# Shaping a minibinder against a DUF2267 domain-containing protein

A protein surface that mixes small nonpolar side chains with charged ones poses a double problem. A binder has to cover the nonpolar atoms closely enough to displace water, while leaving each nearby charge either solvated or paired. The site considered here, on a DUF2267 domain-containing protein, was such a surface.

The target sequence: MNYDTFVDRVAQRAAAPTERAAALTRAALETLAERLTGGEVLDLAAQLPKPLQQVLKPHPAMEAAERFGAAEFVARVAQRAGVDENVARDGVRAVFTTLREAISGGEFDDVVVQLPRDFRAVVEPVLAPGATRR

The starting binder, a helical minibinder of 65 residues: MTAAERINAEIEEIDRSGKFGPYMYYKRRLRRLLRRIRDSRMSQEEKDALRRKVEVRLEFLEENQ

Modelled complex:
């Protein structure tokens, strides 16, 4: 999935303008890089387009990962993107839904394995594209 | 173990070895992996996936010299 397609899907899912969706995408990936081990950050970056790879910077101590939950994750995204926490929460869910489509299922599972259970509210898709009986 | 599994295991070992050792040693190991991937009998899709994993690590090491 290329950069423009990734950001457009985030924009649609977050009901946000493209510029805000790009800011939410960058903020979510920057925050994710703090929560994951360095090897997982680099494995994730290997499956993303170049502009998103450049946002995924592991800590220089590759084994280091901060230990914070979903509430702190959303708060950091809100601060980085300059939006309120409700907008950030919707953006985070949109980013994780788009990641599930953009990367291999094995890589997405590896990311989720490193996240505590309270992330379920942000890693579960809000709406699966085409998952309508209408 | 398949060739892809062996290469992934070496990537993981490089990650675990930490960055407190000489960068040139890790750069040489990663460059050797690129040659092993190129010369392997894996599918082009498998080669491309592993090449990307090695290349992001080389870029990261170069940025943090």
């Amino acid at each position: 999935m290329n950069y423009d397609t990734f950001v457009d899907r985030v924009a649609q899912r977050a009901a946000a303008p493209t510029e805000r969706a790009a800011a939410l995408t960058r903020a979510a990936l920057e925050t994710l890089a703090e929560r994951l081990t360095g090897g997982e950050v680099l494995d994730l970056a290997a499956q993303l387009p170049k502009p998103l790879q450049q946002v995924l910077k592991p800590h220089p101590a590759m084994e280091a990962a901060e230990r914070f939950g979903a509430a702190e994750f959303v708060a950091r995204v809100a601060q980085r993107a300059g939006v309120d926490e409700n907008v950030a929460r919707d953006g985070v869910r949109a980013v994780f839904t788009t990641l599930r489509e953009a990367i291999s299922g094995g890589e997405f599972d590896d990311v989720v394995v490193q996240l505590p259970r309270d992330f379920r509210a942000v890693v579960e898709p809000v709406l699966a594209p085409g998952a309508t009986r209408r | 173990m398949t060739a892809a599994e062996r290469i992934n295991a070496e990537i993981e070992e490089i990650d675990r070895s930490g960055k407190f050792g000489p960068y040139m040693y890790y750069k040489r190991r990663l460059r050797r992996l690129l040659r092993r991937i190129r010369d392997s009998r894996m599918s082009q899709e498998e080669k491309d996936a592993l090449r990307r994993k090695v290349e992001v690590r080389l870029e990261f090491l170069e940025e943090n010299q």

On the target, the site comprised the helical residues G39, L42, D43, A45, A46, K50 and Q53, and the loop residues K57, P58, H59, P60, M62 and E63. All structures and changes in binding came from computation, not from measurement. Each step was made on the best design so far and compared with it.

## Step 1: K to Y at position 53, E to D at position 59

In the binder's third helix, K53 formed a salt bridge with target D43, and E59 formed one with target K50. Replacing them with tyrosine and aspartate was likely a major setback. The variant could not be placed reliably on the target. A bulky, neutral ring may have suited D43 poorly, but the effects of the two substitutions could not be separated, and neither was kept.

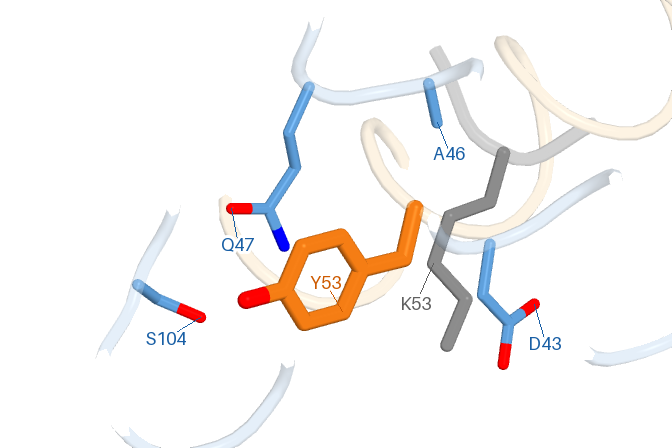
K to Y at position 53, with the old side chain in gray, the new one in orange, and target D43, A46, Q47 and S104 in blue. Each close-up shows one of several predicted models, with close polar atoms joined by dashes; the description keeps to bonds found in a majority of the models.

## Step 2: F to K at position 20, R to Y at position 52

Binder F20 lay in a loop without lasting target contact, while R52, in the third helix, rested against target A46 and hydrogen-bonded to its backbone. With both substitutions in place, the binder was predicted to hold the target far more loosely. No dependable bound structure emerged. Crowding of A46 by a rigid ring was one possible cause, though the loop change could have contributed. The starting design stood.

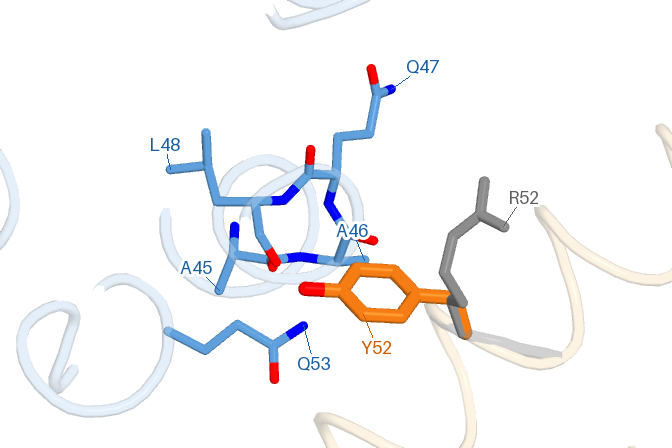
R to Y at position 52, overlaid on the earlier design's pose, near target A45, A46, Q47, L48 and Q53.

## Step 3: R to A at position 52

This substitution trimmed the arginine that lay against target A46 to a methyl group. With alanine in the sequence, predicted affinity was about unchanged. A52 still touched A46, but the backbone hydrogen bond was gone, as was the salt bridge from binder K53 to target D43. Those polar interactions apparently added little net stability, perhaps because water competed well for them. The substitution was not carried forward.

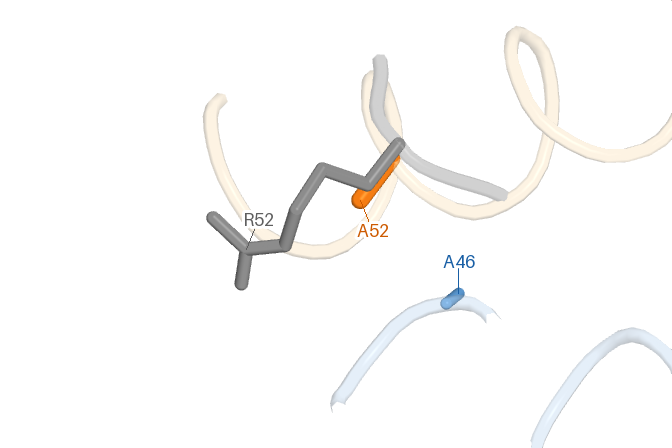
R to A at position 52, beside target A46.

## Step 4: V to K at position 56

V56, in the binder's third helix, nestled against target L42 and A46. The computed effect of lysine on binding was strongly negative, so valine stayed. The model gave no trustworthy arrangement of the two proteins. Burying a charge costs its hydration, and these nonpolar neighbours probably offered neither compensation nor room for the longer chain.

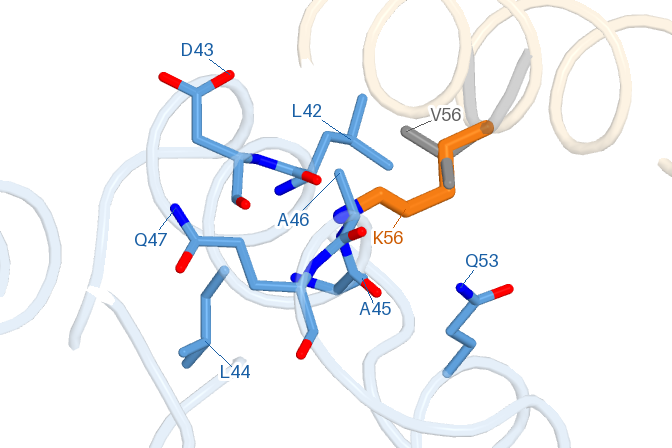
V to K at position 56, overlaid on the earlier design's pose, among target residues including L42, D43, A45 and A46.

## Step 5: F to R at position 20

The binder's loop residue F20 had no steady partner on the target. With arginine there, modelled engagement of the target intensified, and the variant became the best design so far. R20 found no steady partner either, so direct contacts did not explain the gain. Longer-range attraction to target E63, or a change in how the loop sat, might have helped.

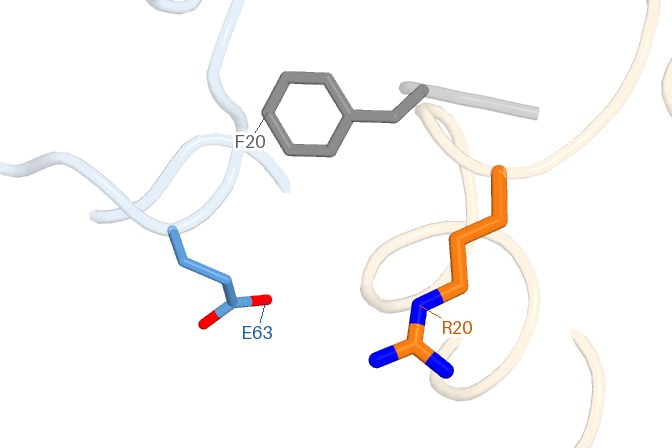
F to R at position 20, with target E63.

## Step 6: R to A at position 52

In the binder that now carried R20, R52 still leaned on target A46 and bonded to its backbone. The alanine variant showed essentially unchanged predicted binding and was set aside. As in step 3, A52 preserved the nonpolar contact without the hydrogen bond, which suggested that a methyl group was enough here.

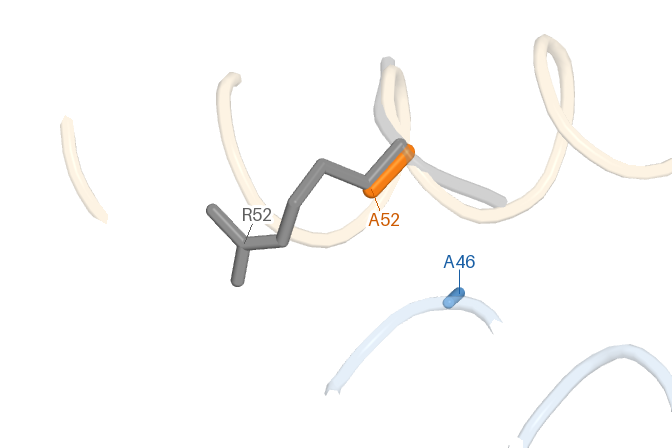
R to A at position 52, next to target A46.

## Step 7: K to F at position 19, R to A at position 52

Binder K19, a loop residue that first lay against target P60, by now touched A61, and R52 still met A46. Substituting both was likely a wash, and the best design so far did not change. F19 settled against target M62, A52 stayed on A46, and binder D15 gained contact with target G39. Meanwhile, binder K53 and F60 lost their packing against target D43 and L42, respectively. The gains and losses may have cancelled.

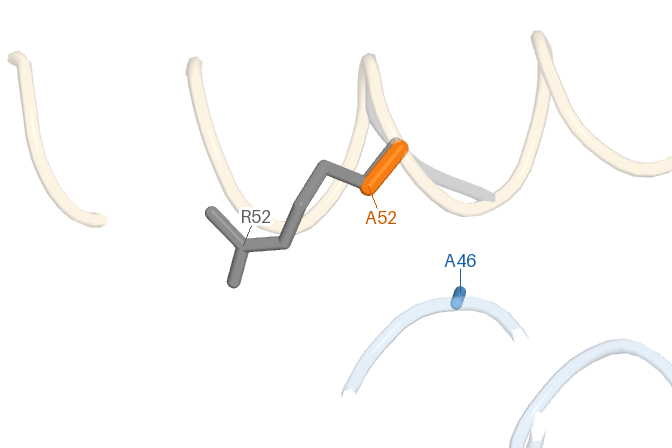
The R to A substitution at position 52, with target A46.

## Step 8: D to V at position 15, R to E at position 57

D15, in the binder's first helix, touched target M62. R57, in the third, hydrogen-bonded to the backbone of target G39, lay along L42 and formed a salt bridge with D43. Once both were replaced, the binder was expected to bind much more loosely, and the pair was dropped. Its position on the target became uncertain. Glutamate at 57 would face the like charge of D43 and could not donate the hydrogen bond, a plausible cause, although valine at 15 may also have hurt.

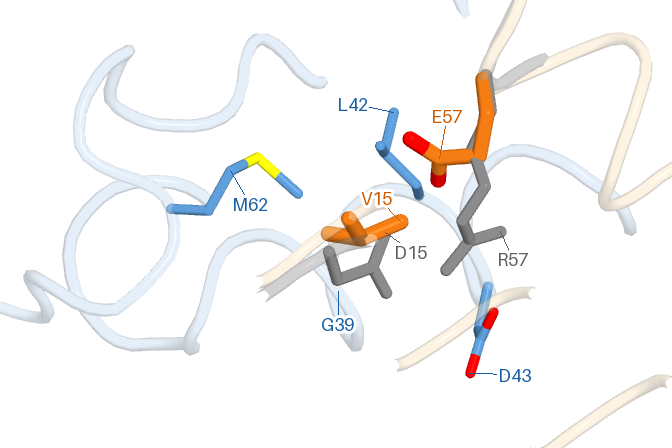
R to E at position 57 and D to V at position 15, overlaid on the earlier design's pose, with target G39, L42, D43 and M62.

## Step 9: R to K at position 52, K to E at position 53

Binder R52 contacted target A46, while its neighbour K53 rested on D43 and paired with its charge. With these substitutions in the sequence, computed affinity was much lower. No convincing complex was obtained, and neither change was retained. Merely losing the K53 salt bridge had been tolerated in step 3, so repulsion between E53 and target D43 was a likelier explanation. The lysine at 52 could not be ruled out.

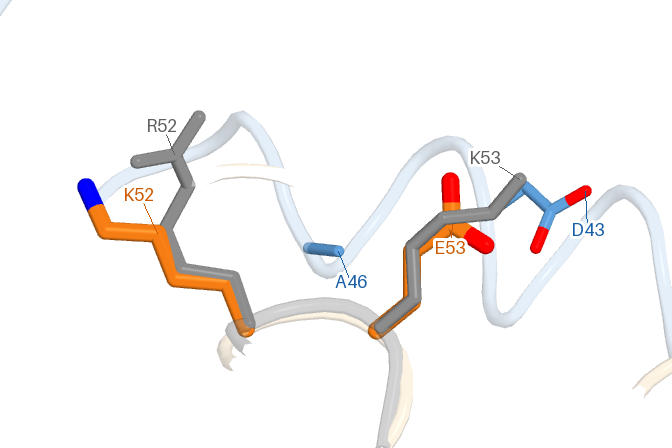
R to K at position 52 and K to E at position 53, overlaid on the earlier design's pose, with target D43 and A46.

## Step 10: D to Q at position 15

Binder D15 sat against target M62. The predicted effect of glutamine on binding was sharply negative, and aspartate remained. The variant had no well-defined binding mode. Glutamine is both longer than aspartate and uncharged, so size, charge or both may have mattered more than the modest contact suggested.

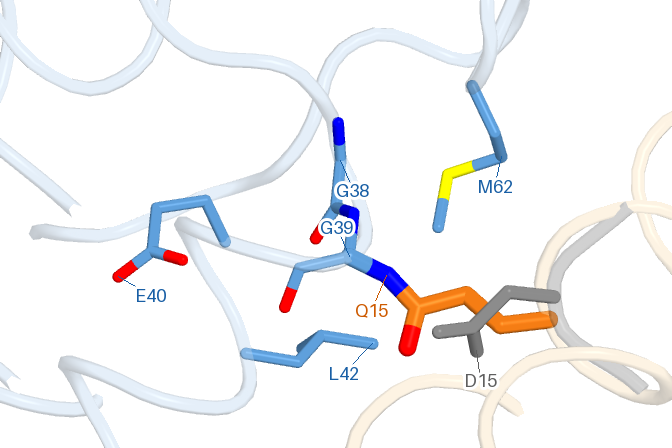
D to Q at position 15, with target G38, G39, E40, L42 and M62.

## Step 11: D to L at position 15, E to H at position 63

Binder D15 touched target M62, and binder E63, near the end of the third helix, formed a salt bridge with target K57. Predicted engagement by the doubly substituted variant waned greatly, and it was discarded. New contacts could not be assigned with confidence. Histidine, being mostly neutral, would give up the salt bridge, but the result also fitted a need for a short, acidic side chain at 15.

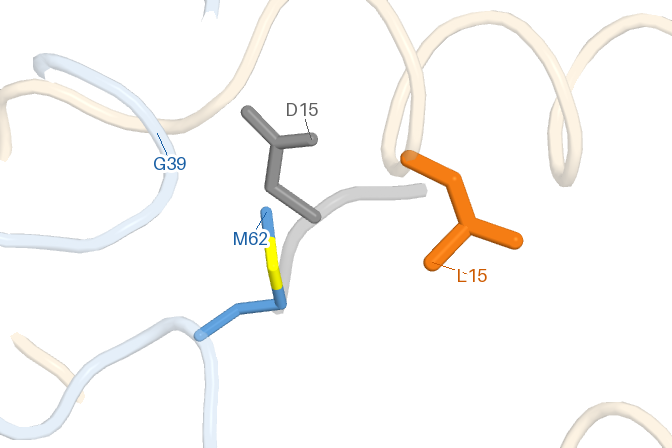
D to L at position 15, with target G39 and M62.

## Step 12: R to W at position 57

Binder R57 spanned target G39, L42 and D43. The tryptophan variant showed greatly reduced binding in the model, so arginine was retained. No reliable docking arrangement was found. An indole ring could in principle cover L42, but it has no positive charge for D43. Together with step 8, this suggested that the site favored arginine's combination of reach, charge and hydrogen-bond donors.

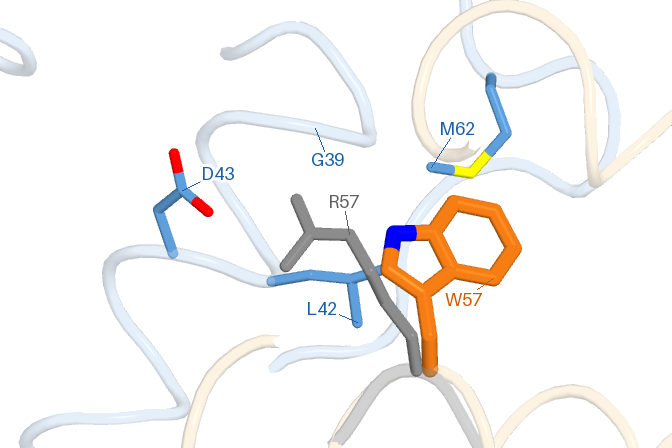
R to W at position 57, overlaid on the earlier design's pose, with target G39, L42, D43 and M62.

## Step 13: K to F at position 19, E to D at position 59

Binder K19 lay against target A61, and E59 paired with target K50. This combination was likely an improvement, and it became the best design so far. F19 contacted target M62, the shorter D59 kept the salt bridge, and binder K53 no longer pressed against target D43. Aromatic rings sit well against methionine, which may have helped. However, F19 had brought no net gain in step 7, and D59 was never tested alone, so the credit belonged to the pair.

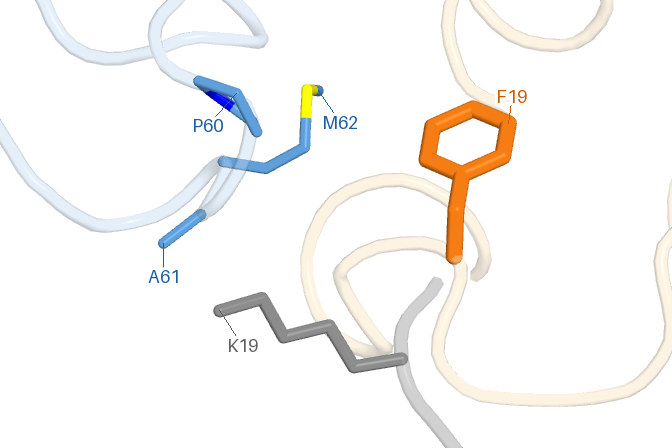
K to F at position 19, with target P60, A61 and M62.

## Step 14: R to F at position 52, E to D at position 63

Binder R52 met target A46, while binder E63 bridged to target K57. With phenylalanine and aspartate in their places, the binder was predicted to bind far more loosely, and both were rejected. The bound geometry was too uncertain to interpret. A ring at 52 may have fitted badly, as proposed in step 2, or the shorter acid may have fallen short of K57.

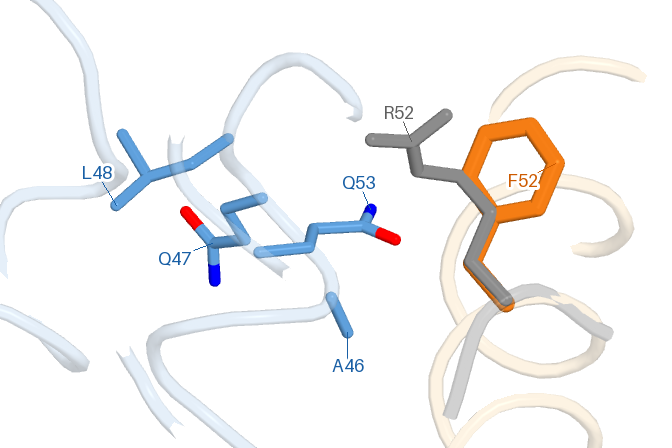
R to F at position 52, with target A46, Q47, L48 and Q53.

## Step 15: R to L at position 16

R16, in the binder's first helix, made no persistent contact with the target. Once leucine was in the sequence, expected affinity was lower, so R16 stayed. L16 only grazed target E63. The arginine may have supplied a diffuse attraction to that acidic residue, which a hydrocarbon could not replace.

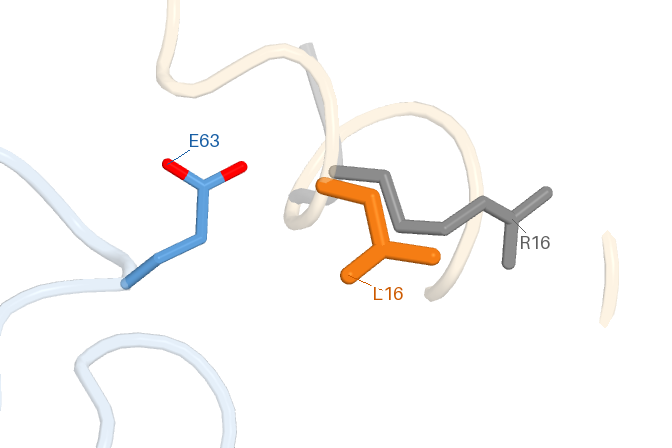
R to L at position 16, with target E63.

## Step 16: R to E at position 31

R31 sat in the binder's second helix, away from the target. The modelled effect of glutamate on binding was positive, and the substitution joined the best design so far. E31 did not contact the target either, so the interface offered no explanation. One possibility was that an acid eased repulsion within this arginine-rich helix and steadied the fold.

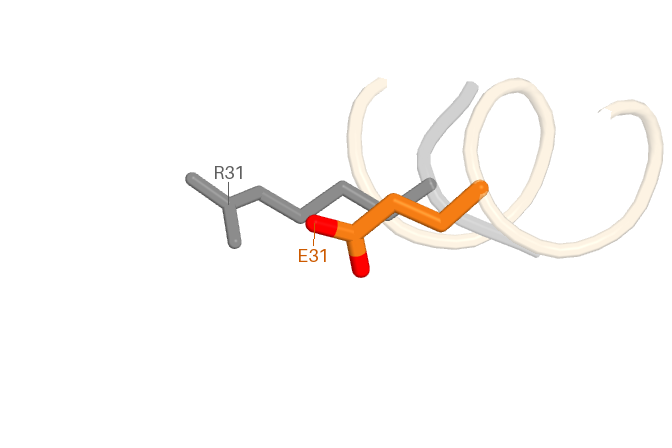
R to E at position 31, with no target residue near enough to be drawn.

## Step 17: R to W at position 52

Binder R52 still lay on target A46 and hydrogen-bonded to its backbone. With tryptophan there, computed engagement waned steeply, and the variant was not kept. W52 touched A46 but made no hydrogen bond. Alanine had lost the same bond without penalty, so the bulk and rigidity of the ring were the more probable cause. This agreed with the tyrosine and phenylalanine variants, this time without a second substitution to cloud the reading.

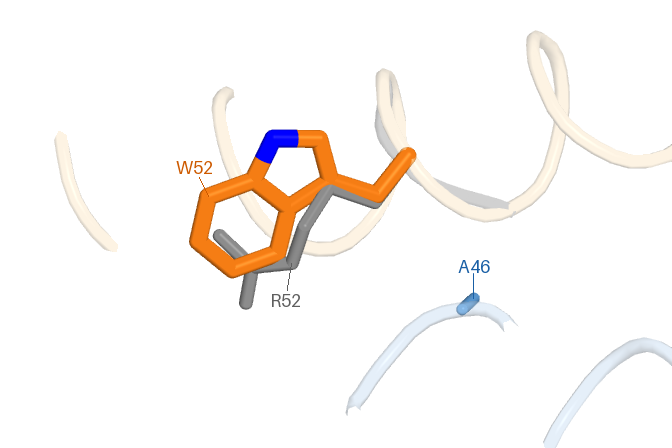
R to W at position 52, beside target A46.

## Step 18: E to R at position 12, R to A at position 52

E12, in the binder's first helix, had no stable target contact, whereas R52 met target A46. The double variant showed improved predicted binding, and both substitutions were carried forward. A52 remained against A46, and R12 gained no regular partner. Because alanine alone had been neutral on earlier designs, R12 may have contributed, perhaps through distant attraction to acidic target residues. It was never tested alone, however, and the contacts did not account for the gain.

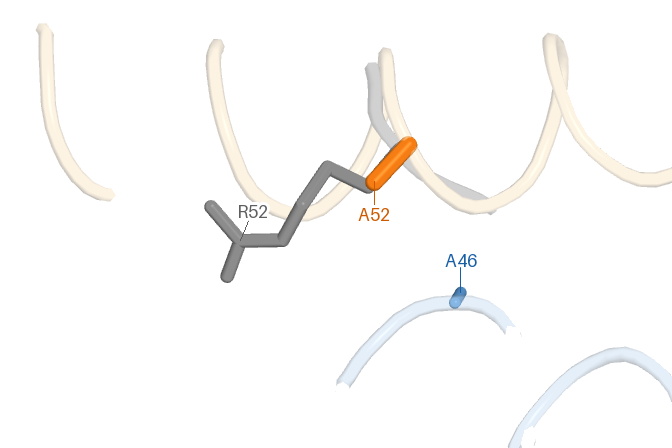
R to A at position 52, shown with target A46.

## Step 19: F to G at position 60

F60, in the binder's third helix, lay against target L42, P58 and M62, linking the helical and loop parts of the site. Glycine there was likely a severe setback, and phenylalanine was kept. G60 made no sustained contact, although binder K53 regained its packing against target D43. Removing the ring probably uncovered the nonpolar patch, and glycine may also have loosened the helix.

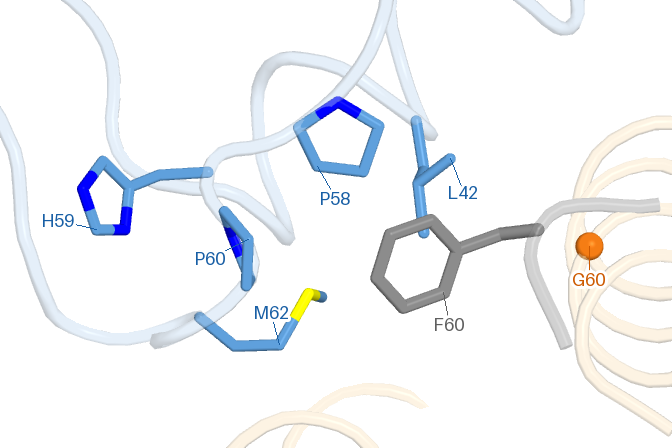
F to G at position 60, with target L42, P58, H59, P60 and M62.

## The resulting design

The best design overall came from step 18: MTAAERINAEIREIDRSGFRGPYMYYKRRLERLLRRIRDSRMSQEEKDALRAKVEVRLDFLEENQ

It differed from the start by E to R at position 12, K to F at 19, F to R at 20, R to E at 31, R to A at 52 and E to D at 59. Its predicted binding was far better than that of the starting design, and its interface was modelled with confidence.

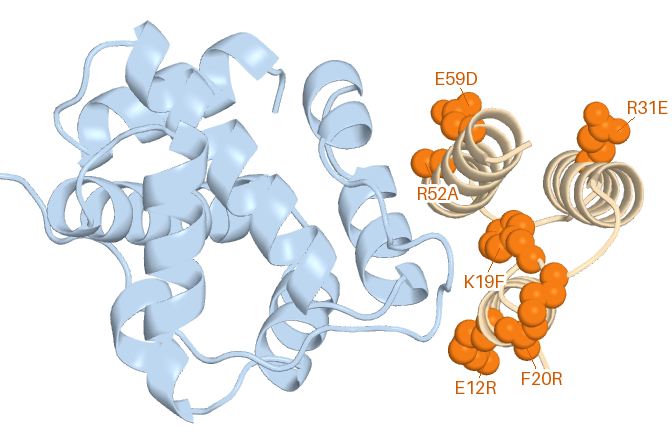
The whole final complex, with the target in pale blue, the binder in pale orange, and side chains that differ from the start as orange spheres.

## What this target wanted from a binder

The predictions favored an interface centred on the binder's third helix. It called for a compact nonpolar valine at 56 against target L42, A45 and A46, and an aromatic ring at 60 across L42, P58 and M62. Between them, arginine at 57 lay along target L42, paired with D43 and bonded to the G39 backbone. Around this core, the favored design placed a short aspartate at 15 against target G39 and M62, a phenylalanine at 19 on M62, and an alanine at 52 on A46, where flexible arginine was also tolerated.

Beyond the direct contacts, the predictions favored arginine at binder positions 16 and 20, glutamate at 31 and, less certainly, arginine at 12. The salt bridges first made by binder positions 53, 59 and 63 were not among the final design's contacts, so they appeared less central than that of R57.

The predictions argued against aromatic bulk at 52, a long charged side chain at 56, removal of the ring at 60, and replacement of D15 or R57. They also disfavored acids facing target D43, although that evidence came only from paired substitutions.